# Reading an antibody interface on the toxin RelE

The binder covers a patch of strands and adjoining loops on RelE, an addiction module toxin from the Parcubacteria group. Isoleucines supply much of this surface's hydrophobic character, and one loop presents a tyrosine, a glutamine and an aspartate in succession. All structures and binding outcomes here come from computation, and none from experiment.

Target sequence: MPTLEKLLFKFNKEDRKILEYLISRIASPNWQSLNIKKLKGYQDIFRLRKGKIRIIFIKIGKNIRIINIERRKENTYNL

Starting antibody Fv: VH: QVQLQQSGTELMRPGASVKISCKAFGYTFTDHKMNWMKQRPGQGLDWIGYIYPYDGDTTNNRKFKGKATLTVDRSSSTAYMELSSLTSEDSAVYYCARYSALTRSLDYWGQGTLVTVSA VL: DIVLTQSPTYLAVSLGQRATISCRASESVYLFDMNDLHWYQQKPGQPPKLLIYRASNLASGIPARFSGSGSRTDFTLTINPVETDDVATYYCQQSLKIPNTFGSGTKLEIK

This is the structural model for those sequences.
């Protein structure tokens, strides 16, 4: 799995600030106001949504590992 | 290093219950889920479920609903599995195994506990 | 549930040759550049031992003659060269979805 630094490297300064904030919130005990869902049927995989940003992470108790970060495009077709 | 030590062989009668243990050494017990597997003689492996020792949260395979109950004692770094209403179908070797979030695999296994249920 | 089908069930290989064991998943075990498919070795009277995690990563302390490949639904464990210490049963396992499931096993023998 890529390191968090490697995942963030592909984003500009503004996006990195937002992502670092969201990651710090994921690591905190309080997820109020965050749009986080456990992916149903998957083992310990969660998705945070904020606007077009998607953060995919593994959570076991207080242990968190970010596995993917995406910025969704509005009209992307992956056929 | 990391070691999981399971309780010894259990010779049981039908209808009884048995509680087997898995004591963890060499790592922080509350940082890893503990998984349990069943292996009947000469057969493959069935995943029973896991427990997260930090908060006691469990997830069980529906195949073992009502059969297996998973608990932990954090003070002794020990996981337990209780099998209820034993039948001959429960005769097997039972393994505990540590889950690693990094590898997403079962990286260390106990030596196994043989449970024999005789009619 | 994801069914893992291993082939062959039994495999006899000459010392020093290559052994190839297949695991096919009924559903993809791939998510975000990750294949949650693992390989274990079990010798008689012993617990399983992790060999390969996430399709292709060699576990700590495992000799380099073990390797894994594949993606999504089709996976291969390769042992090259086969040594006498490799006589065992090999299982694949997926940890992507609940319930976790194991393959039916492949028993390797030296001919």

Binder residues are labelled heavy or light and numbered sequentially along each chain, without an antibody numbering scheme. Each variant is compared with the reference, the best design so far, which is initially the starting Fv.

## 1. Heavy K33D, light S95G and K97H

Heavy K33 forms a salt bridge with target D44 and rests on I60, light S95 grazes target Q43, and light K97 lies against target Y42. What follows from replacing all three?

Result: Predicted affinity decreases sharply, and no reliable pose emerges. Putting an acid in place of target D44's positive partner may contribute, but the replacements are not separated.

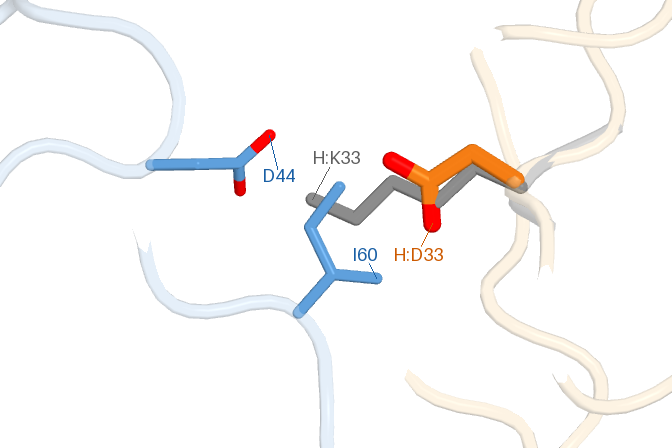
Heavy K33D is overlaid on the reference pose near target D44 and I60, with old side chains gray, new ones orange and target residues blue. Here and below, any dashes link polar atoms that lie close in one sampled model; a bond that most other predictions lack is treated as absent in the text.

## 2. Light L96Q and N100R

Light L96 contacts target Y42 and shares a backbone hydrogen bond with Q43, to which light N100 also hydrogen-bonds. How do glutamine and arginine fare here?

Result: The variant ranks lower, with an uncertain pose. Glutamine may suit the tyrosine ring less well, or arginine may be too long beside target Q43.

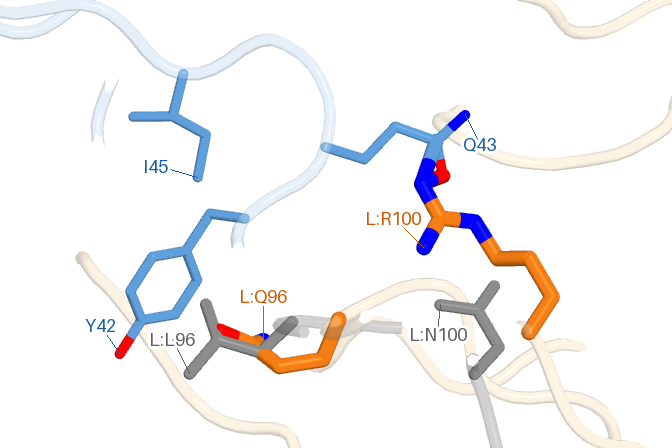
Light L96Q and N100R are shown with target Y42, Q43 and I45.

## 3. Heavy Y50R

Heavy Y50 leans on target Q43. What does a positive side chain do in its place?

Result: Predicted affinity is essentially unchanged, so the reference stays. Arginine hydrogen-bonds to target Q43 and forms a salt bridge with D44. The cost of shielding its charge from water may offset these gains.

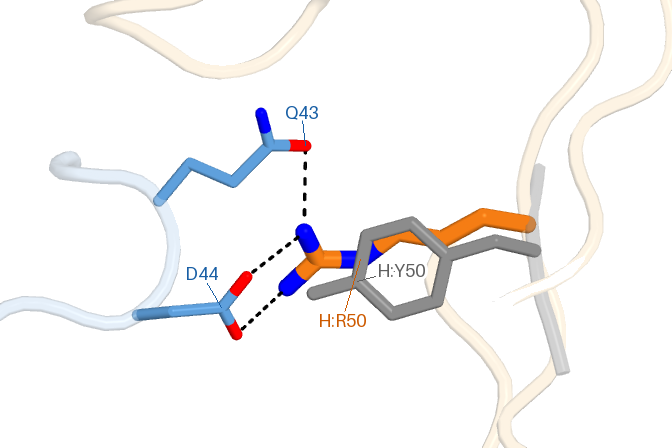
Heavy Y50R is shown with target Q43 and D44.

## 4. Heavy Y99F

Heavy Y99, in CDR-H3, sits against target Q43 and I60. What happens without its hydroxyl?

Result: The replacement is expected to help and enters the reference. Phenylalanine keeps both contacts. The hydroxyl has no evident partner on the target, so removing it probably avoids burying an unsatisfied polar group.

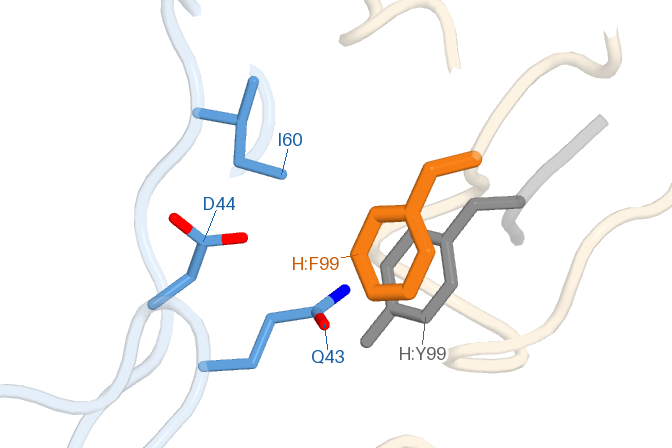
Heavy Y99F is shown with target Q43, D44 and I60.

## 5. Heavy Y52R and F99W

Heavy Y52 touches target I60 and hydrogen-bonds to the G61 backbone, while heavy F99 meets target Q43 and I60. What do arginine and tryptophan bring?

Result: The variant ranks far lower and has no dependable pose. Tryptophan could crowd the site, or arginine could add excess positive charge near heavy K33.

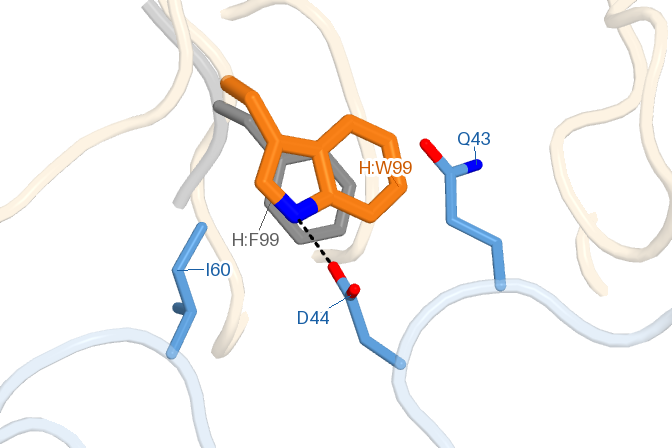
Heavy F99W is shown with target Q43, D44 and I60.

## 6. Light L31F and F32Y

In CDR-L1, light L31 contacts target Y42 and I45, and light F32 contacts target I56, I67 and N68. What is the effect of enlarging both?

Result: Predicted affinity increases, and both replacements are carried forward. Light F31 also reaches target L39, while light Y32 adds a hydrogen bond to target E70. Fuller hydrophobic coverage, the new bond or both could be responsible.

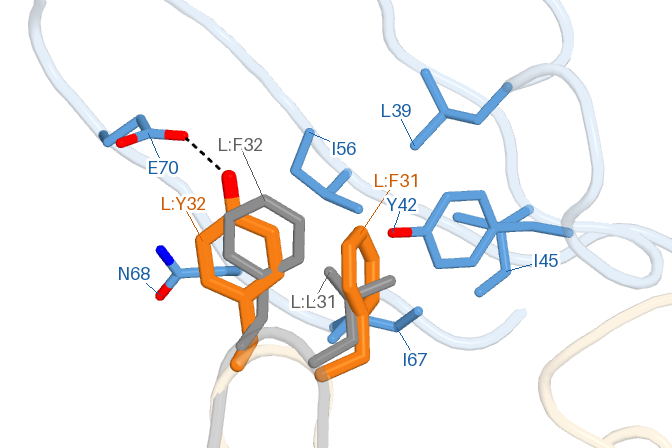
Light L31F and F32Y are shown with target L39, Y42, I45, I56, I67, N68 and E70.

## 7. Heavy F99L and light D33G

Heavy F99 rests on target Q43 and I60, and light D33 brushes target M1 and P2. How do smaller residues compare?

Result: The ranking is about level, and the reference stays. Leucine keeps target I60 but loses Q43. Heavy D31 loses its hydrogen bonds while other residues gain contacts, so the changes may cancel.

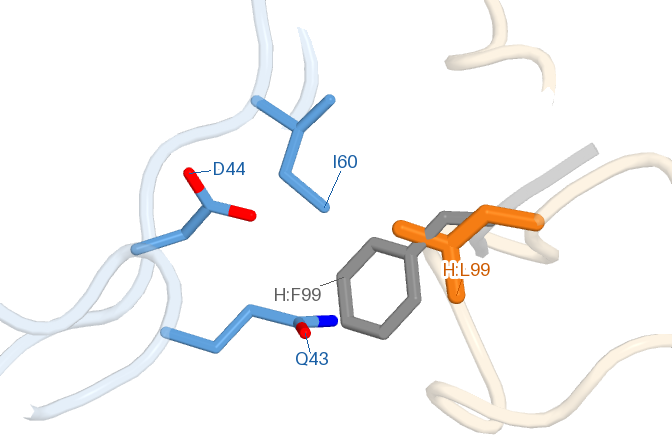
Heavy F99L is shown with target Q43, D44 and I60.

## 8. Heavy K33D, Y52R and R104Y

Heavy K33 pairs with target D44 but lies near positive K38. Heavy Y52 contacts target I60 and G61. Heavy R104 hydrogen-bonds to the target Q43 backbone and lies across I45 and I58. What does this combination do?

Result: It ranks higher and becomes the reference. Heavy R52 takes over the salt bridge to target D44, and heavy D33 hydrogen-bonds to Q43, though it sits near D44's like charge. Heavy Y104 keeps arginine's contacts with a ring that plausibly suits the isoleucines better. The bond from light Y32 to target E70 disappears.

Heavy K33D and Y52R appear separately in variants 1 and 5, both far lower in rank. They may work as a pair that relocates a positive charge, although no variant isolates this.

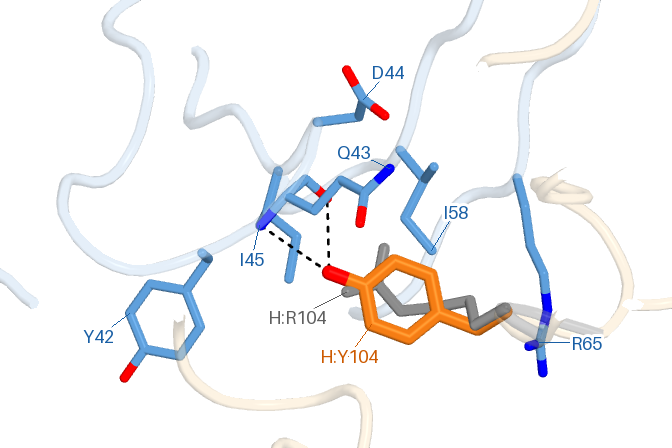
Heavy R104Y is shown with target Y42, Q43, D44, I45, I58 and R65.

## 9. Heavy D33T and F99L

Heavy D33 hydrogen-bonds to target Q43 close to D44, and both it and heavy F99 touch target I60. What comes of threonine and leucine?

Result: The pair is expected to hurt. Threonine keeps the hydrogen bond and removes the like-charge contact, but leucine only skims target Q43 and I60. Looser packing may matter, though the neutral outcome of variant 7 cautions against blaming leucine alone.

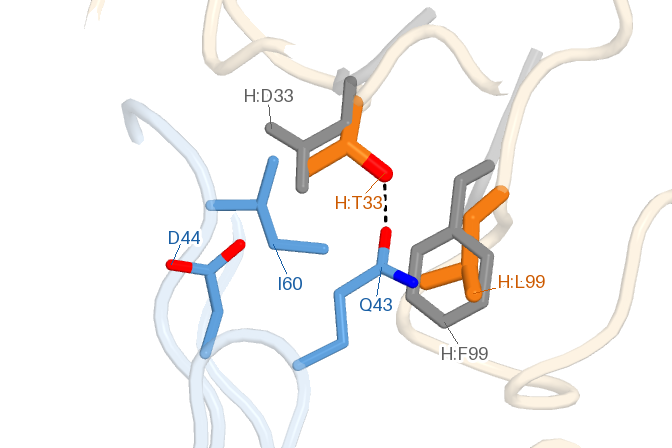
Heavy D33T and F99L are shown with target Q43, D44 and I60.

## 10. Heavy Y104L, light F31V and L96Y

Heavy Y104 bonds to the target Q43 backbone and covers I45 and I58. Light F31 meets target Y42, I45 and I56, and light L96 meets Y42. What happens when the rings are redistributed?

Result: Predicted affinity decreases steeply, with no trustworthy pose. The smaller residues may leave the isoleucines poorly covered, and the new tyrosine may crowd target Y42.

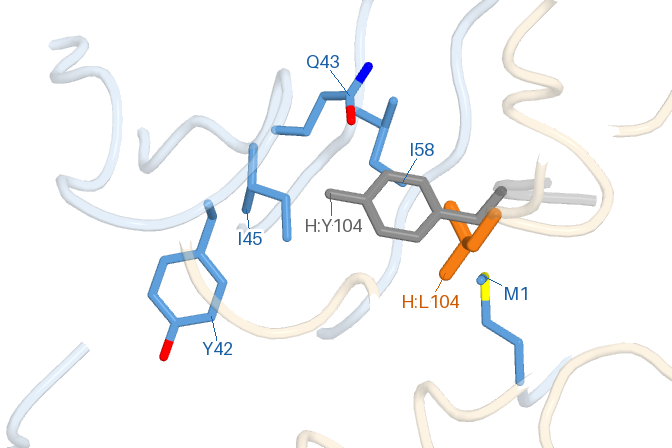
Heavy Y104L is shown with target M1, Y42, Q43, I45 and I58.

## 11. Heavy Y54L

Heavy Y54 lies against target G61. How does leucine compare?

Result: Predicted affinity holds roughly steady, and tyrosine is retained. Leucine hardly reaches target G61, suggesting that this contact contributes little.

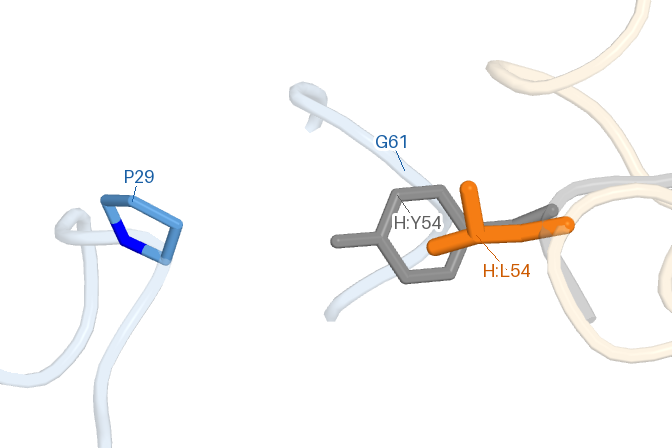
Heavy Y54L is shown with target P29 and G61.

## 12. Heavy D31N, R52H and F99N

Heavy D31 hydrogen-bonds with target K62 and N63, heavy R52 pairs with target D44, and heavy F99 contacts target Q43 and I60. What follows from these three polar replacements?

Result: The variant ranks much lower. The salt bridge and the target K62 contacts vanish. Heavy N99 hydrogen-bonds to target Q43 but leaves I60, as do heavy D33 and A101. New contacts with I60 from heavy H52 and Y104 apparently cannot compensate.

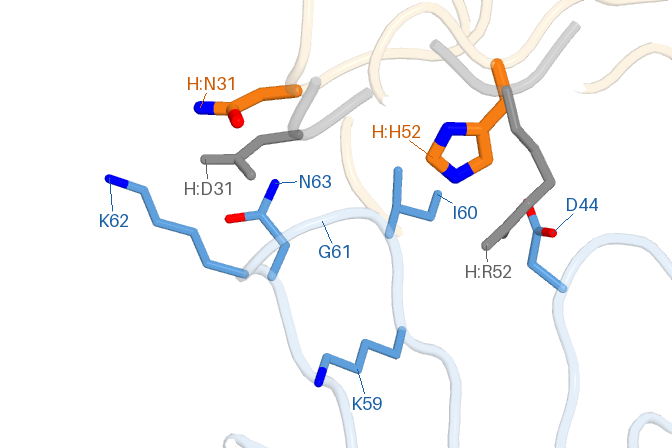
Heavy D31N and R52H are shown with target D44 and K59 through N63.

## 13. Light F31L and M34Y

Light F31 spans target Y42, I45 and I56, and light M34 touches target I67. What if one shrinks and the other becomes aromatic?

Result: There is no clear shift in rank, so neither is kept. Leucine retains only target Y42, and tyrosine stays on I67. A like-charge approach between light R54 and target R65 also disappears, perhaps balancing the lost packing.

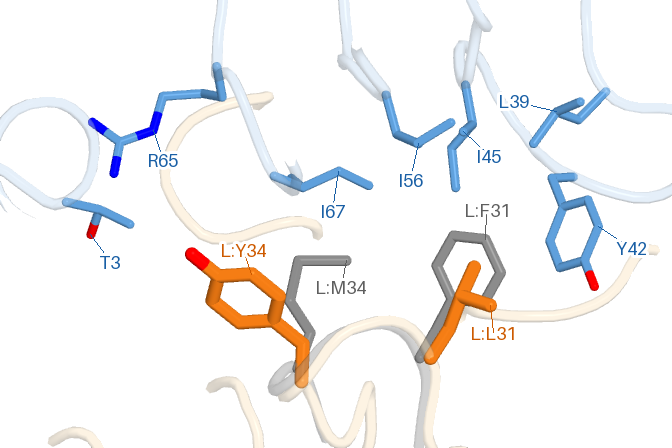
Light F31L and M34Y are shown with target L39, Y42, I45, I56, R65 and I67.

## 14. Heavy D33F and light M34F

Heavy D33 hydrogen-bonds to target Q43 beside D44 and I60, while light M34 rests on target I67. How does phenylalanine fare at both?

Result: The pair is expected to hurt considerably. Heavy F33 presses against target Q43, D44 and I60 without the hydrogen bond, and light F34 contacts target M1 instead of I67. A nonpolar ring probably suits the Q43 and D44 polar groups poorly, though either replacement could contribute.

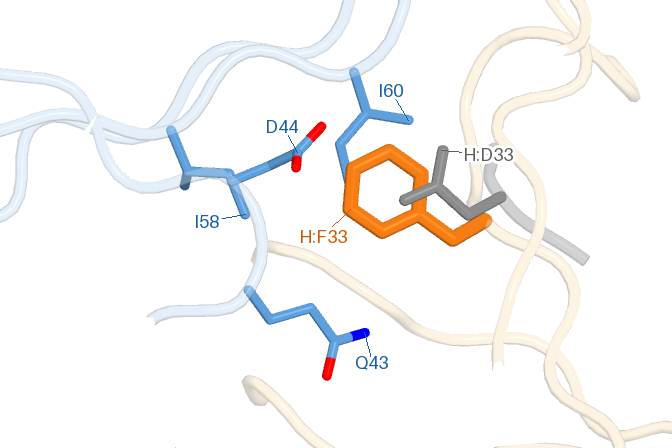
Heavy D33F is shown with target Q43, D44, I58 and I60.

## 15. Heavy A101F and light L96F

Heavy A101 touches target I60, and light L96 touches target Y42. What does added bulk do?

Result: Predicted affinity decreases greatly. The binder adopts a different pose, with heavy F101 near target Y21, L22 and K50 and light F96 on target P29. The original site may lack room for one or both rings.

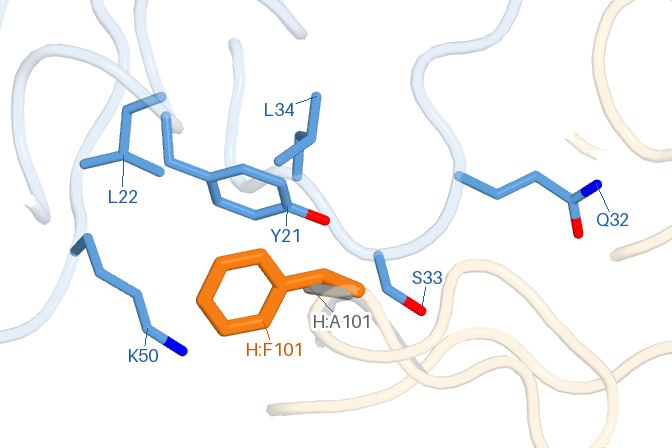
Heavy A101F is shown, with the two binders superimposed, near target Y21, L22, Q32, S33, L34 and K50.

## 16. Heavy F99A and light F31M

Heavy F99 covers target Q43 and I60, and light F31 covers target Y42, I45 and I56. What do alanine and methionine make of these sites?

Result: The variant falls far down the ranking, and its pose is unresolved. Alanine likely leaves a gap over target I60, while flexible methionine may pack less firmly than a ring.

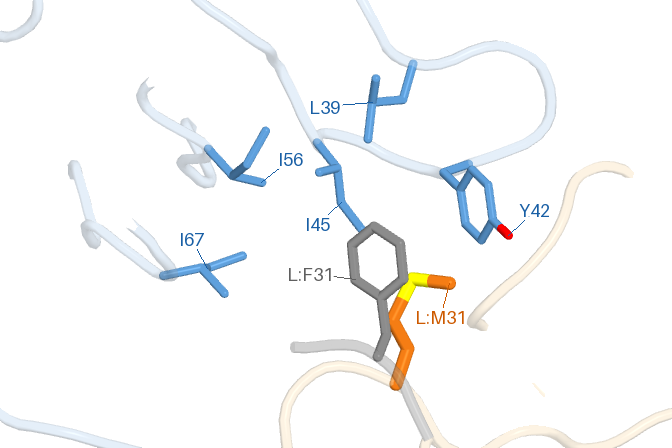
Light F31M is shown with target L39, Y42, I45, I56 and I67.

## 17. Heavy N35D and light D36N

Heavy N35 only grazes target Q43, and light D36 makes no consistent target contact. What does exchanging amide and acid do?

Result: Predicted affinity increases, and both replacements join the reference. Heavy D35 hydrogen-bonds to target Q43, and light N100 regains its bond to the same residue. A fuller network around this glutamine is a likely reason, though light N36, still without steady contact, could act indirectly.

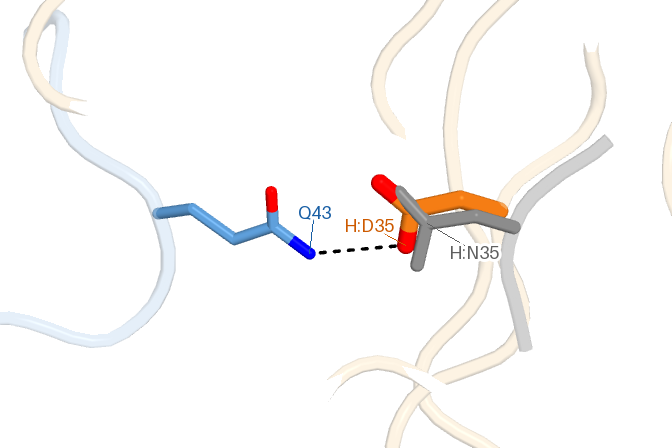
Heavy N35D is shown with target Q43.

## 18. Heavy F99L and light F31L

Heavy F99 lies on target Q43 and I60, and light F31 on target Y42, I45 and I56. What happens with leucine at both?

Result: The variant ranks lower, and the reference stays. Heavy L99 keeps its contacts, but light L31 merely brushes target I45 and I67. Each replacement appears in an earlier neutral variant, so small packing losses may be adding up.

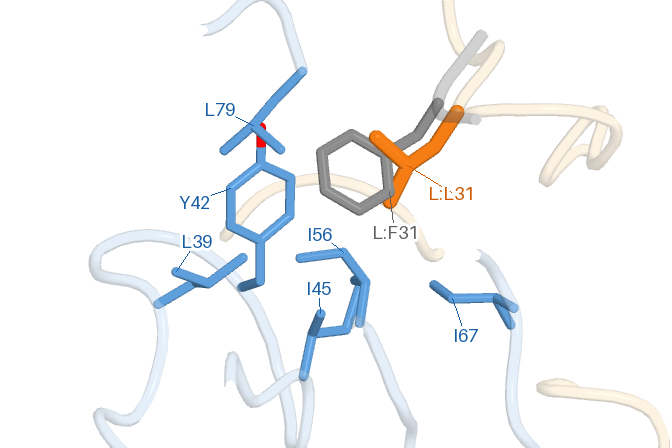
Light F31L is shown with target L39, Y42, I45, I56, I67 and L79.

## What this target wants from a binder

Variant 17 is the best design, ranking far above the start with a confidently predicted interface. It carries heavy K33D, N35D, Y52R, Y99F and R104Y, and light L31F, F32Y and D36N.

Final sequence: VH: QVQLQQSGTELMRPGASVKISCKAFGYTFTDHDMDWMKQRPGQGLDWIGYIRPYDGDTTNNRKFKGKATLTVDRSSSTAYMELSSLTSEDSAVYYCARFSALTYSLDYWGQGTLVTVSA VL: DIVLTQSPTYLAVSLGQRATISCRASESVYFYDMNNLHWYQQKPGQPPKLLIYRASNLASGIPARFSGSGSRTDFTLTINPVETDDVATYYCQQSLKIPNTFGSGTKLEIK

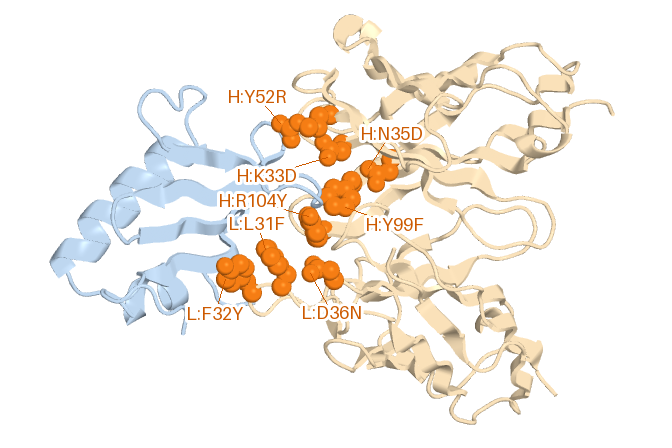
The final complex has the target in pale blue, the binder in pale orange and side chains that differ from the start as orange spheres.

The predictions favor hydrogen-bond partners around target Q43, supplied by heavy D33, heavy D35 and light N100, with heavy Y104 bonding to its backbone. They also favor a positive partner for target D44, here heavy R52. An additional salt bridge from heavy 50, tried on the starting design, brings no predicted gain.

On the hydrophobic surface, the predictions favor heavy F99 over target I60, heavy Y104 over I45 and I58, light F31 over Y42, I45 and I56, and light Y32 over I56 and I67. Only heavy Y99F is shown to rank higher on its own.

Variants that rank lower suggest avoiding tiny, polar or oversized side chains at heavy 99, rings at heavy 33, heavy 101 or light 96, loss of target D44's salt bridge, and removal of several rings at once. These cautions come from combined replacements, so the share of each remains uncertain.